# Substitutions in a minibinder against a bacterial Panacea domain protein

The binder covered a stretch of helix, a neighboring strand and several loops on a bacterial antitoxin SocA-like Panacea domain-containing protein. This surface mixed small and hydrophobic residues with charged side chains.

Target sequence: MLNIQEKKALTVALIRKMQNADSWTGETHIQKCTYFLEEFFNIELNYDFILYKHGPFSFDLRDELGALRADDFIVMEPRRPFGASFKPSKRADLLENKYNNLIREYDRELSFVVDRLANKSVKELEKVATALYVRNTEGITDNFKIAKKIVKLKPHVSLEDAQSAAEELSGYISEVDN

Starting binder, 70 residues: MDEYEEEYYSEYYTEDERFLLFSYLLLQPDIIKLKAFARGENTDLEDLIKTLREIKEILRMVEEEIERRQ

Predicted complex (target, then binder):
Amino acid sequence: MLNIQEKKALTVALIRKMQNADSWTGETHIQKCTYFLEEFFNIELNYDFILYKHGPFSFDLRDELGALRADDFIVMEPRRPFGASFKPSKRADLLENKYNNLIREYDRELSFVVDRLANKSVKELEKVATALYVRNTEGITDNFKIAKKIVKLKPHVSLEDAQSAAEELSGYISEVDN
Amino acid sequence: MDEYEEEYYSEYYTEDERFLLFSYLLLQPDIIKLKAFARGENTDLEDLIKTLREIKEILRMVEEEIERRQ
Repeated sequence: MLNIQEKKALTVALIRKMQNADSWTGETHIQKCTYFLEEFFNIELNYDFILYKHGPFSFDLRDELGALRADDFIVMEPRRPFGASFKPSKRADLLENKYNNLIREYDRELSFVVDRLANKSVKELEKVATALYVRNTEGITDNFKIAKKIVKLKPHVSLEDAQSAAEELSGYISEVDN
Repeated sequence: MDEYEEEYYSEYYTEDERFLLFSYLLLQPDIIKLKAFARGENTDLEDLIKTLREIKEILRMVEEEIERRQ
């Protein structure tokens, strides 16, 4: 089970990988990448994700980002007109070096989520993360049934887009199952 | 692309809600630091003074924006 400092180190490592991939590193991107680490890869981060604006979201993770900022491990940079980026501070190396073995242990999972999610739009992230939410909370594995449930939960999403998101999630599952 | 600019501008947020959220996010680390002082987890008086000064500056900025709106 991961303690608080270990979770902080993994979050900083995630943000650094996202930054190296030229991600916006916004809160929604961090939330959805972390959601996949916890719910797709079953990493026991124990954030309480709920279905919220733009899909699954954890206020506990928002608080953790605040704590990382308070400890000066990350900084929040406002981005015009309507957002912010989170980036590692100079002190981030101290935390990452202390937990280097842990970060290496999860490097595949971190790379997987960054490569597939970190540069998606907020709308794309909403759809694929909501697909995972439906699959895991409702026990539904059929793509069409997942898509119908997405539309019920998020009426602004078309059935076509919901199906594409469910199919994309199925693709991720196939990649991992080998 | 411009999709990144929609994080807080979407149909889920009014302009007032975005302003309130951003005001909170600016203060959030300082609120966390004040809680640490209240819990006895930090007793460094210089850190407390610095935290209070940061809060004061952020509140000044927020008040100026409120005045521009009304």

The binder's second helix laid Q28, P29, I32 and K33 along the target helix bearing G66, R69 and A70, while binder F22, L25 and L26 met the strand carrying M76 and P78. Binder Y12 and Y13 reached the target loop around K53.

All structures and outcomes described here were computed, and none was measured. Each candidate was compared with the reference, meaning the best design up to that point.

## Y8E, F22Y and I49K

Binder F22 rested on target P78, whereas Y8 and I49 had no stable contacts. With the three substitutions, the modelled interface improved, and the candidate became the reference.

In a shifted pose, binder E8 hydrogen-bonded to target S121 and touched V122, while Y22 lay against target M76 and F82. Binder K49 stayed off the interface, and Y12 and Y13 left target K53. The new contacts at positions 8 and 22 may both have contributed, but their effects were not separated.

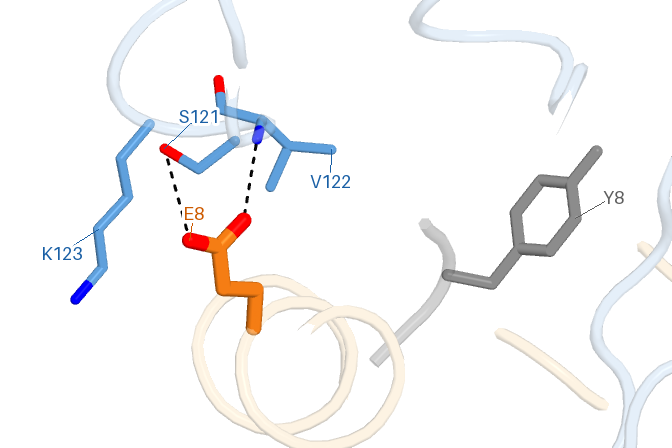
Y8E near target S121, V122 and K123, with the old binder laid onto the new pose (old side chain gray, new orange, target blue). Throughout, dashed lines are the polar contacts of just the one model drawn; the text counts only contacts that most of the models share.

## D2Y, Y12E and E15Y

Binder Y12 contacted target H54, V122 and K123 and hydrogen-bonded to E126. Binder E15 touched target F82, and D2 had no steady partner. Predicted affinity decreased.

The pose moved, leaving binder Y2 on target R80 and Y15 on F82, while E12 only grazed H54. A likely cause was the exchange of a well-packed ring for a carboxylate unsuited to the target's acidic E126.

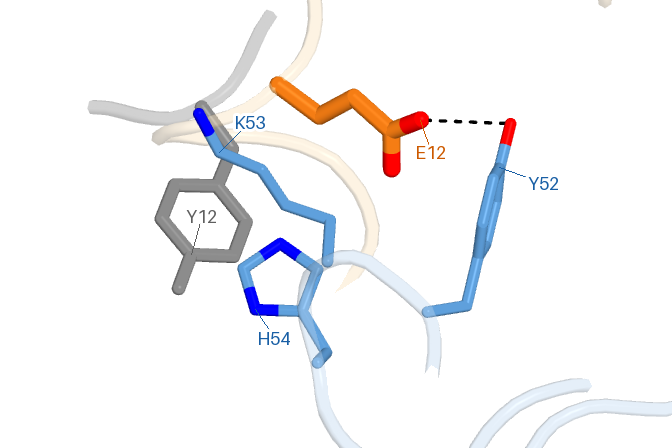
Y12E beside target Y52, K53 and H54, with the old binder superimposed on the new pose.

## A36R

Binder A36, on the second helix, made no lasting contact with the target. Arginine was predicted to boost binding and was carried forward into the reference.

R36 formed a salt bridge with target D71, despite the like charge of target K8 nearby. Binder Y12 and Y13 also returned to target K53, and binder R18 met F82. The longer side chain probably added an anchor beyond alanine's reach.

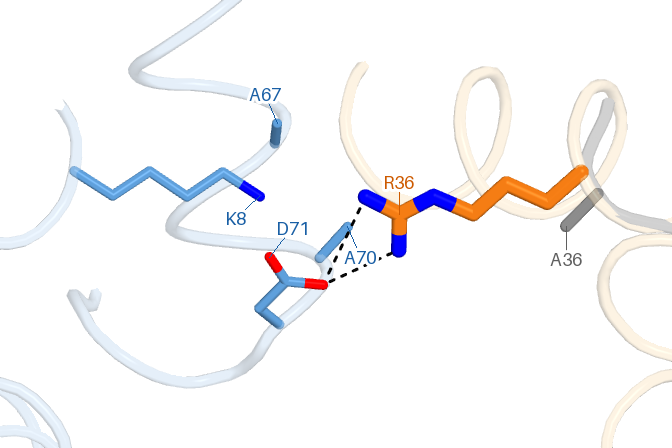
A36R among target K8, A67, A70 and D71.

## R36K

Lysine replaced the binder arginine paired with target D71. The modelled interface deteriorated sharply.

K36 kept the salt bridge, so positive charge alone appeared insufficient. Distant contacts rearranged, with binder Y12 and Y13 losing target K53. Arginine's broad guanidinium group may have held a better geometry, although the local contacts did not explain so large an effect.

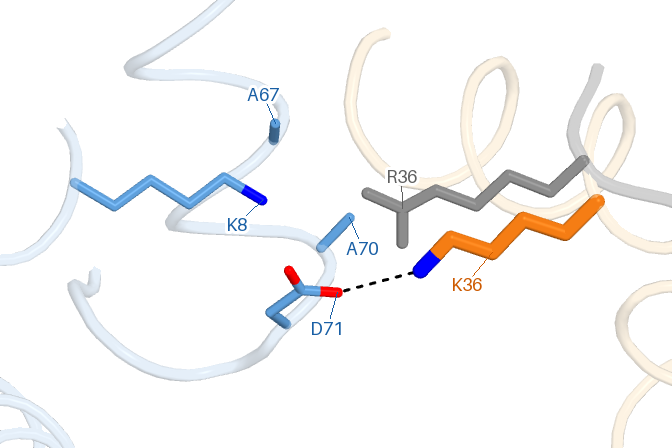
R36K with target K8, A67, A70 and D71.

## Y13R, R18I and Y24R

Binder Y13 lay against target K53 and H54, hydrogen-bonding to the latter. Binder R18 touched target F82, and Y24 brushed D63. Together, the substitutions were expected to hurt greatly.

No reliable pose emerged, so new contacts could not be assigned. Placing arginine near the positive target K53 was one plausible liability.

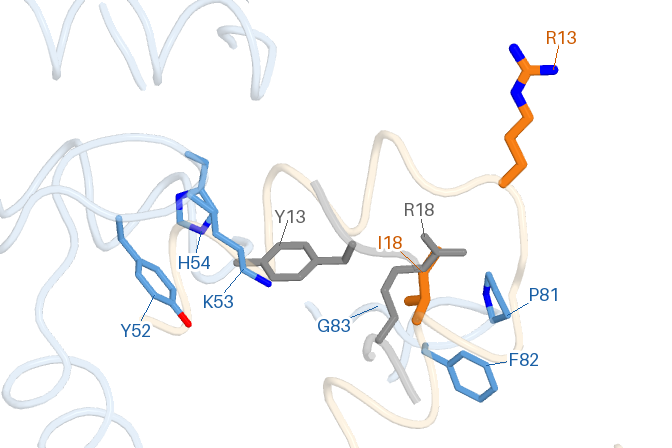
Y13R and R18I laid onto the earlier pose, near target K53, H54 and F82.

## L26Y

Binder L26 made hydrophobic contact with target M76. With tyrosine there, predicted affinity decreased steeply.

Y26 reached both M76 and P78, and other new contacts appeared, but binder Y12 lost its hydrogen bond to target E126, and Y12 and Y13 came off K53. The bulkier ring may have disturbed how the rest of the binder sat.

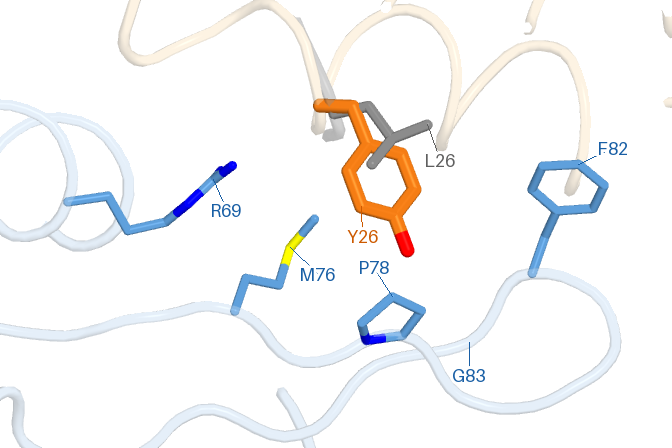
L26Y near target R69, M76, P78 and F82.

## S10G

Binder S10, in the first helix, had no consistent target partner. Glycine left predicted affinity about the same, and the reference was retained.

G10 also stayed clear of the target. Binder E11 lost its salt bridge to target K123, perhaps offset by new hydrogen bonds from binder E8 to H54 and from Y12 to H156.

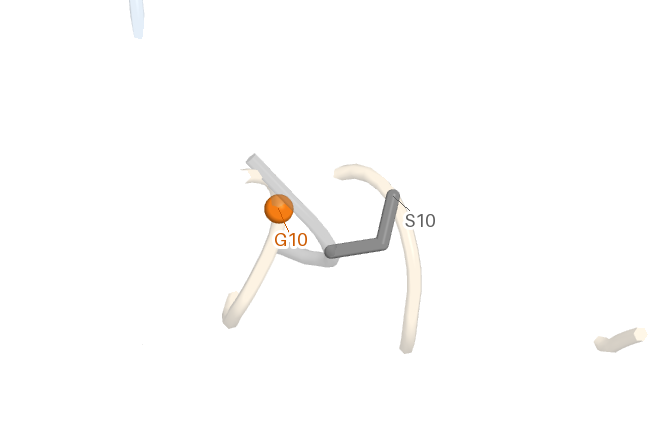
S10G, with no target residue close enough to draw.

## K33E

Binder K33 leaned on target A70. Reversing its charge was predicted to diminish binding.

E33 hardly reached A70, and the binder lost packing against target W24 and K53. Glutamate offers less aliphatic surface than lysine, and its charge may have been unwelcome near target D71.

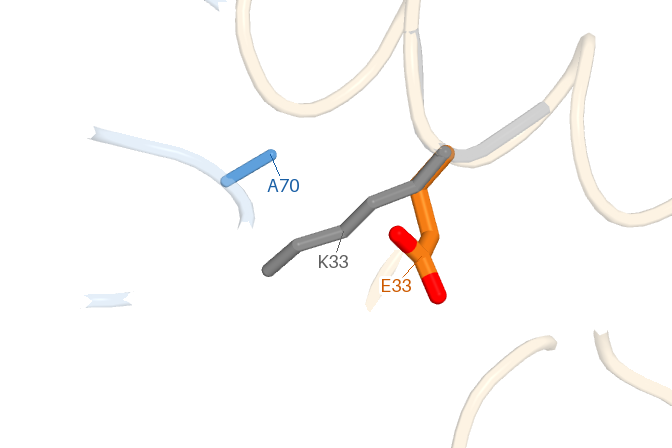
K33E next to target A70.

## E6F, Y13I and F19V

Binder E6, Y13 and F19 contacted target P81, the K53–H54 loop and F82, respectively. The candidate's modelled interface deteriorated markedly.

Binder V19 still met F82, but F6 only skimmed target G83, and I13 scarcely touched H54. Isoleucine has neither tyrosine's ring nor its hydroxyl, which could account for part of the combined loss.

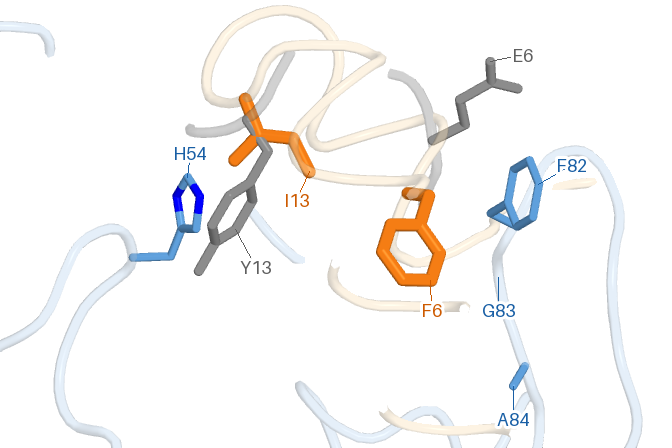
E6F and Y13I near target H54, F82 and G83, with the old binder overlaid on the new pose.

## P29I

Binder P29 sat against target R69 and A70. Isoleucine produced a large decrease in predicted affinity.

The binder could no longer be placed with confidence. Although proline usually disrupts helices, its compact ring or its effect on the backbone may have suited this close approach better than a branched side chain.

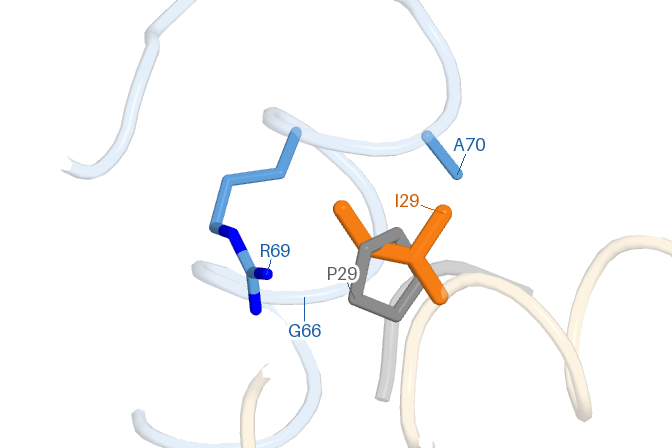
P29I opposite target G66, R69 and A70.

## E6D

Binder E6, which touched target P81, was shortened by one methylene group. The modelled interface was about as good as before, and the reference kept glutamate.

D6 made only glancing contact with target R80 and P81, suggesting that close packing here contributed little.

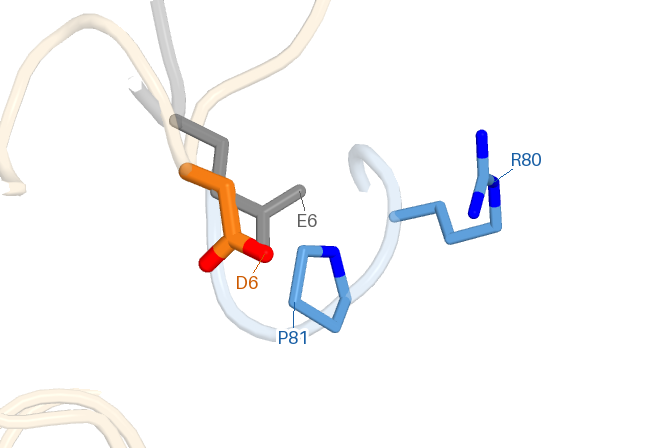
E6D beside target R80 and P81.

## F19M, L21H and E65M

Binder F19 and the third-helix residue E65 both met target F82, while L21 lay on target R62. The combination was expected to hurt binding.

Both methionines kept contact with F82, but binder H21 merely brushed target E27 and R62, and binder L26 left M76. Polar histidine may have packed less well than leucine along the arginine side chain, though it was not tested alone.

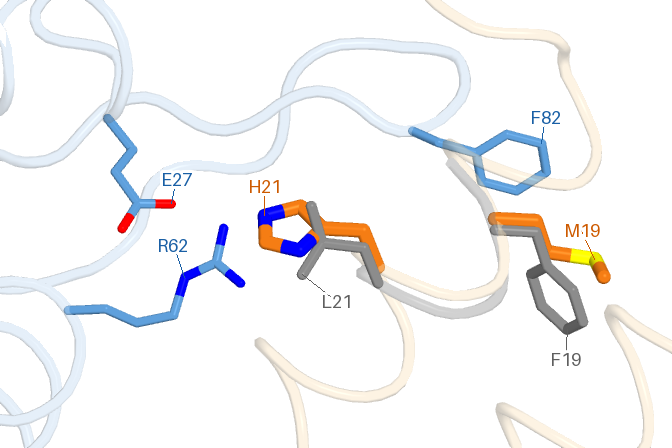
L21H and F19M with target E27, R62 and F82.

## E17D

Binder E17 formed a salt bridge with target K53. When aspartate took its place, predicted affinity decreased.

D17 had no stable target contact, and binder Y12 and Y13 also lost K53. The shorter acid apparently could not span the gap, and the salt bridge may have helped position the lysine against the tyrosines.

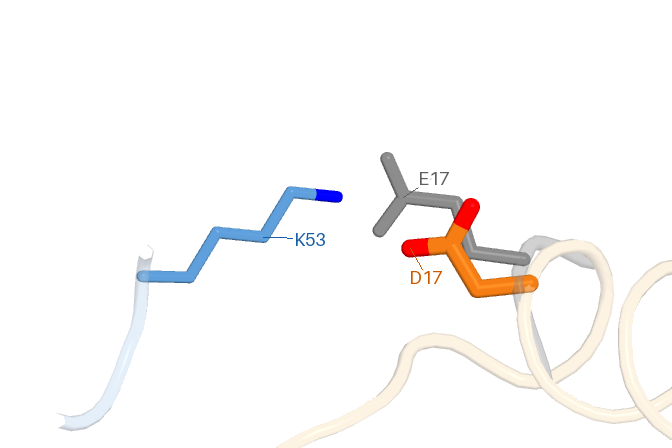
E17D and target K53.

## E6V, Q28V and I32M

Binder Q28 hydrogen-bonded to the backbone of target R62 and touched G66. Binder I32 covered G66 and A70, and E6 met P81. These substitutions were predicted to diminish binding severely.

The pose became too uncertain to interpret. Valine's side chain cannot supply glutamine's hydrogen bond, a possible cause that could not be separated from the other changes.

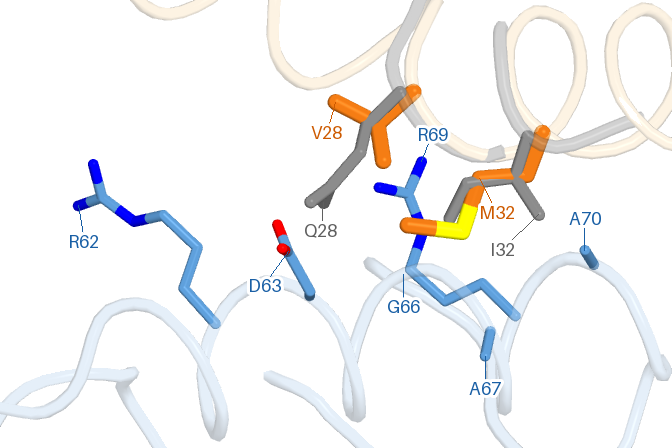
I32M and Q28V along target R62, G66 and A70.

## Y9T, R18M and R36Y

Binder Y9 contacted target V122, R18 contacted F82, and R36 paired with D71. A large deterioration of the modelled interface followed.

Binder Y36 touched target A70 and hydrogen-bonded to D71, M18 stayed on F82, and T9 disengaged. Binder Y22 and E65 also lost F82. Trading the salt bridge for a neutral donor probably added to the cost of the lost packing.

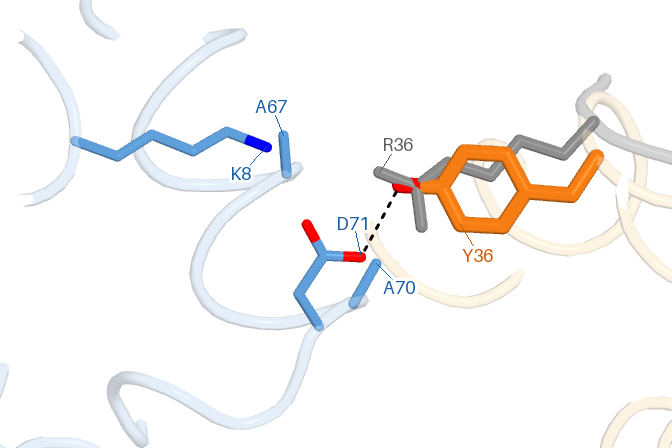
R36Y near target K8, A67, A70 and D71.

## E15Y, L21K and Y22M

In the reference, binder E15 touched target F82, L21 touched R62, and Y22 spanned M76 and F82. Predicted affinity decreased greatly in this candidate.

Binder Y15 remained on F82, but M22 made only faint contacts. Binder K21 gained a salt bridge to target E27 while sitting close to the positive R62. Repulsion and looser packing may have outweighed the new ion pair.

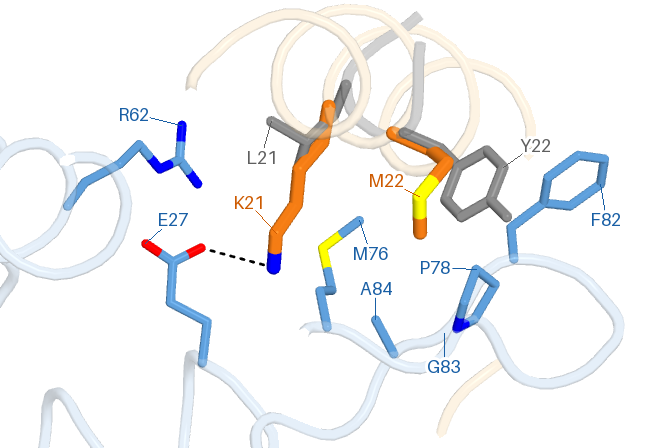
Y22M and L21K among target E27, R62, M76 and F82.

## Y9K, L21W and R36Q

The original binder residues engaged target V122, R62 and D71, respectively. Replacing all three was expected to hurt binding badly.

No dependable pose was obtained, leaving the cause unresolved. Glutamine cannot form a salt bridge, and tryptophan may have been too large for the space beside target R62.

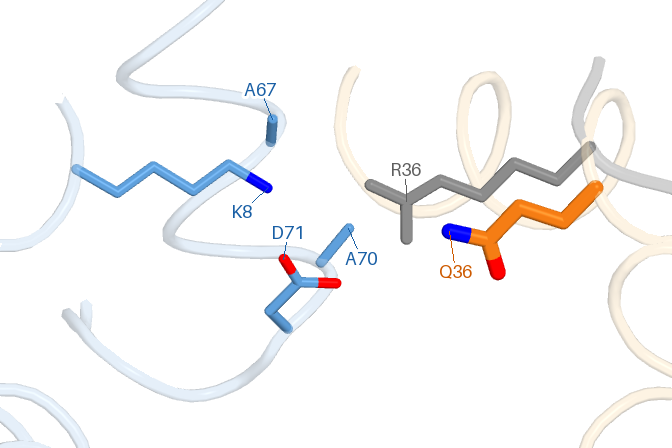
R36Q beside target K8, A67, A70 and D71.

## Y22R

The ring of binder Y22 lay across target M76 and F82. With arginine, the modelled interface deteriorated.

R22 only grazed F82, and binder E15 and F19 lost that residue too. An aromatic ring seemed to suit this hydrophobic patch better than a flexible, charged chain.

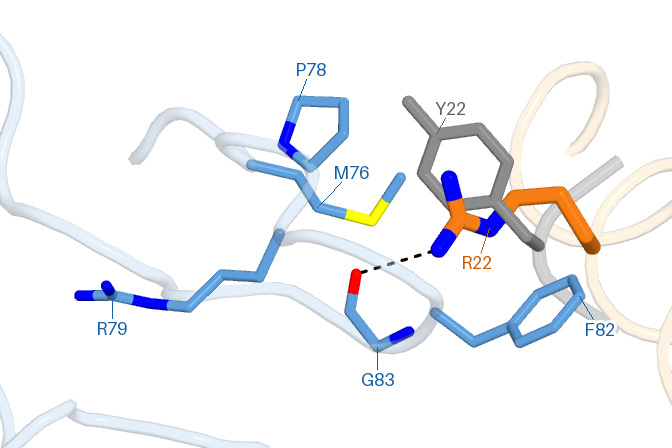
Y22R near target M76, P78 and F82.

## The resulting design and what the target favored

The best design overall carried Y8E, F22Y, I49K and A36R. Its predicted affinity was far higher than that of the starting binder, and its interface was modelled with confidence.

Final binder: MDEYEEEEYSEYYTEDERFLLYSYLLLQPDIIKLKRFARGENTDLEDLKKTLREIKEILRMVEEEIERRQ

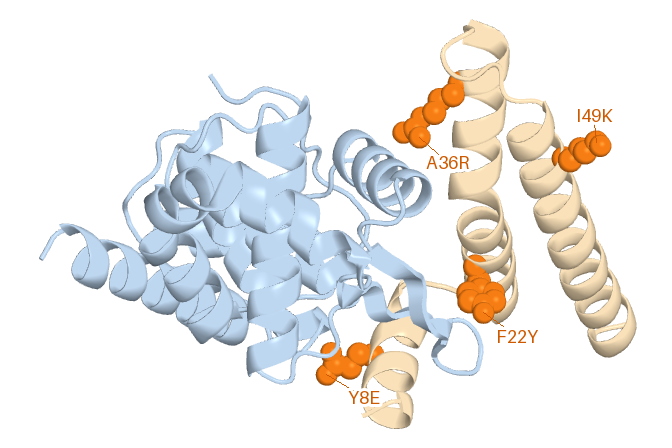
The whole final complex, with the target pale blue, the binder pale orange and side chains that differ from the start as orange spheres.

Along the target helix, the predictions favored a close fit from the binder's second helix: leucine at 21, glutamine at 28 to hydrogen-bond to the target backbone, proline at 29, isoleucine at 32 and lysine at 33. At 36 they favored arginine, paired with target D71. On the hydrophobic patch of target M76 and F82, they preferred an aromatic residue at binder position 22 and leucine at 26.

Around target K53 and H54, the predictions favored binder tyrosines at 12 and 13 and a glutamate at 17 long enough to reach the lysine. Binder E8 supplied hydrogen bonds to target S121 and V122. Evidence for positions 8, 12, 13, 21, 28 and 32 came only from combined substitutions and was therefore less certain.

The predictions argued against extra bulk at binder positions 26 and 29, arginine at 22 and an acid at 33. They tolerated small changes at the peripheral positions 6 and 10, but disfavored even charge-preserving replacements in the salt bridges at 17 and 36.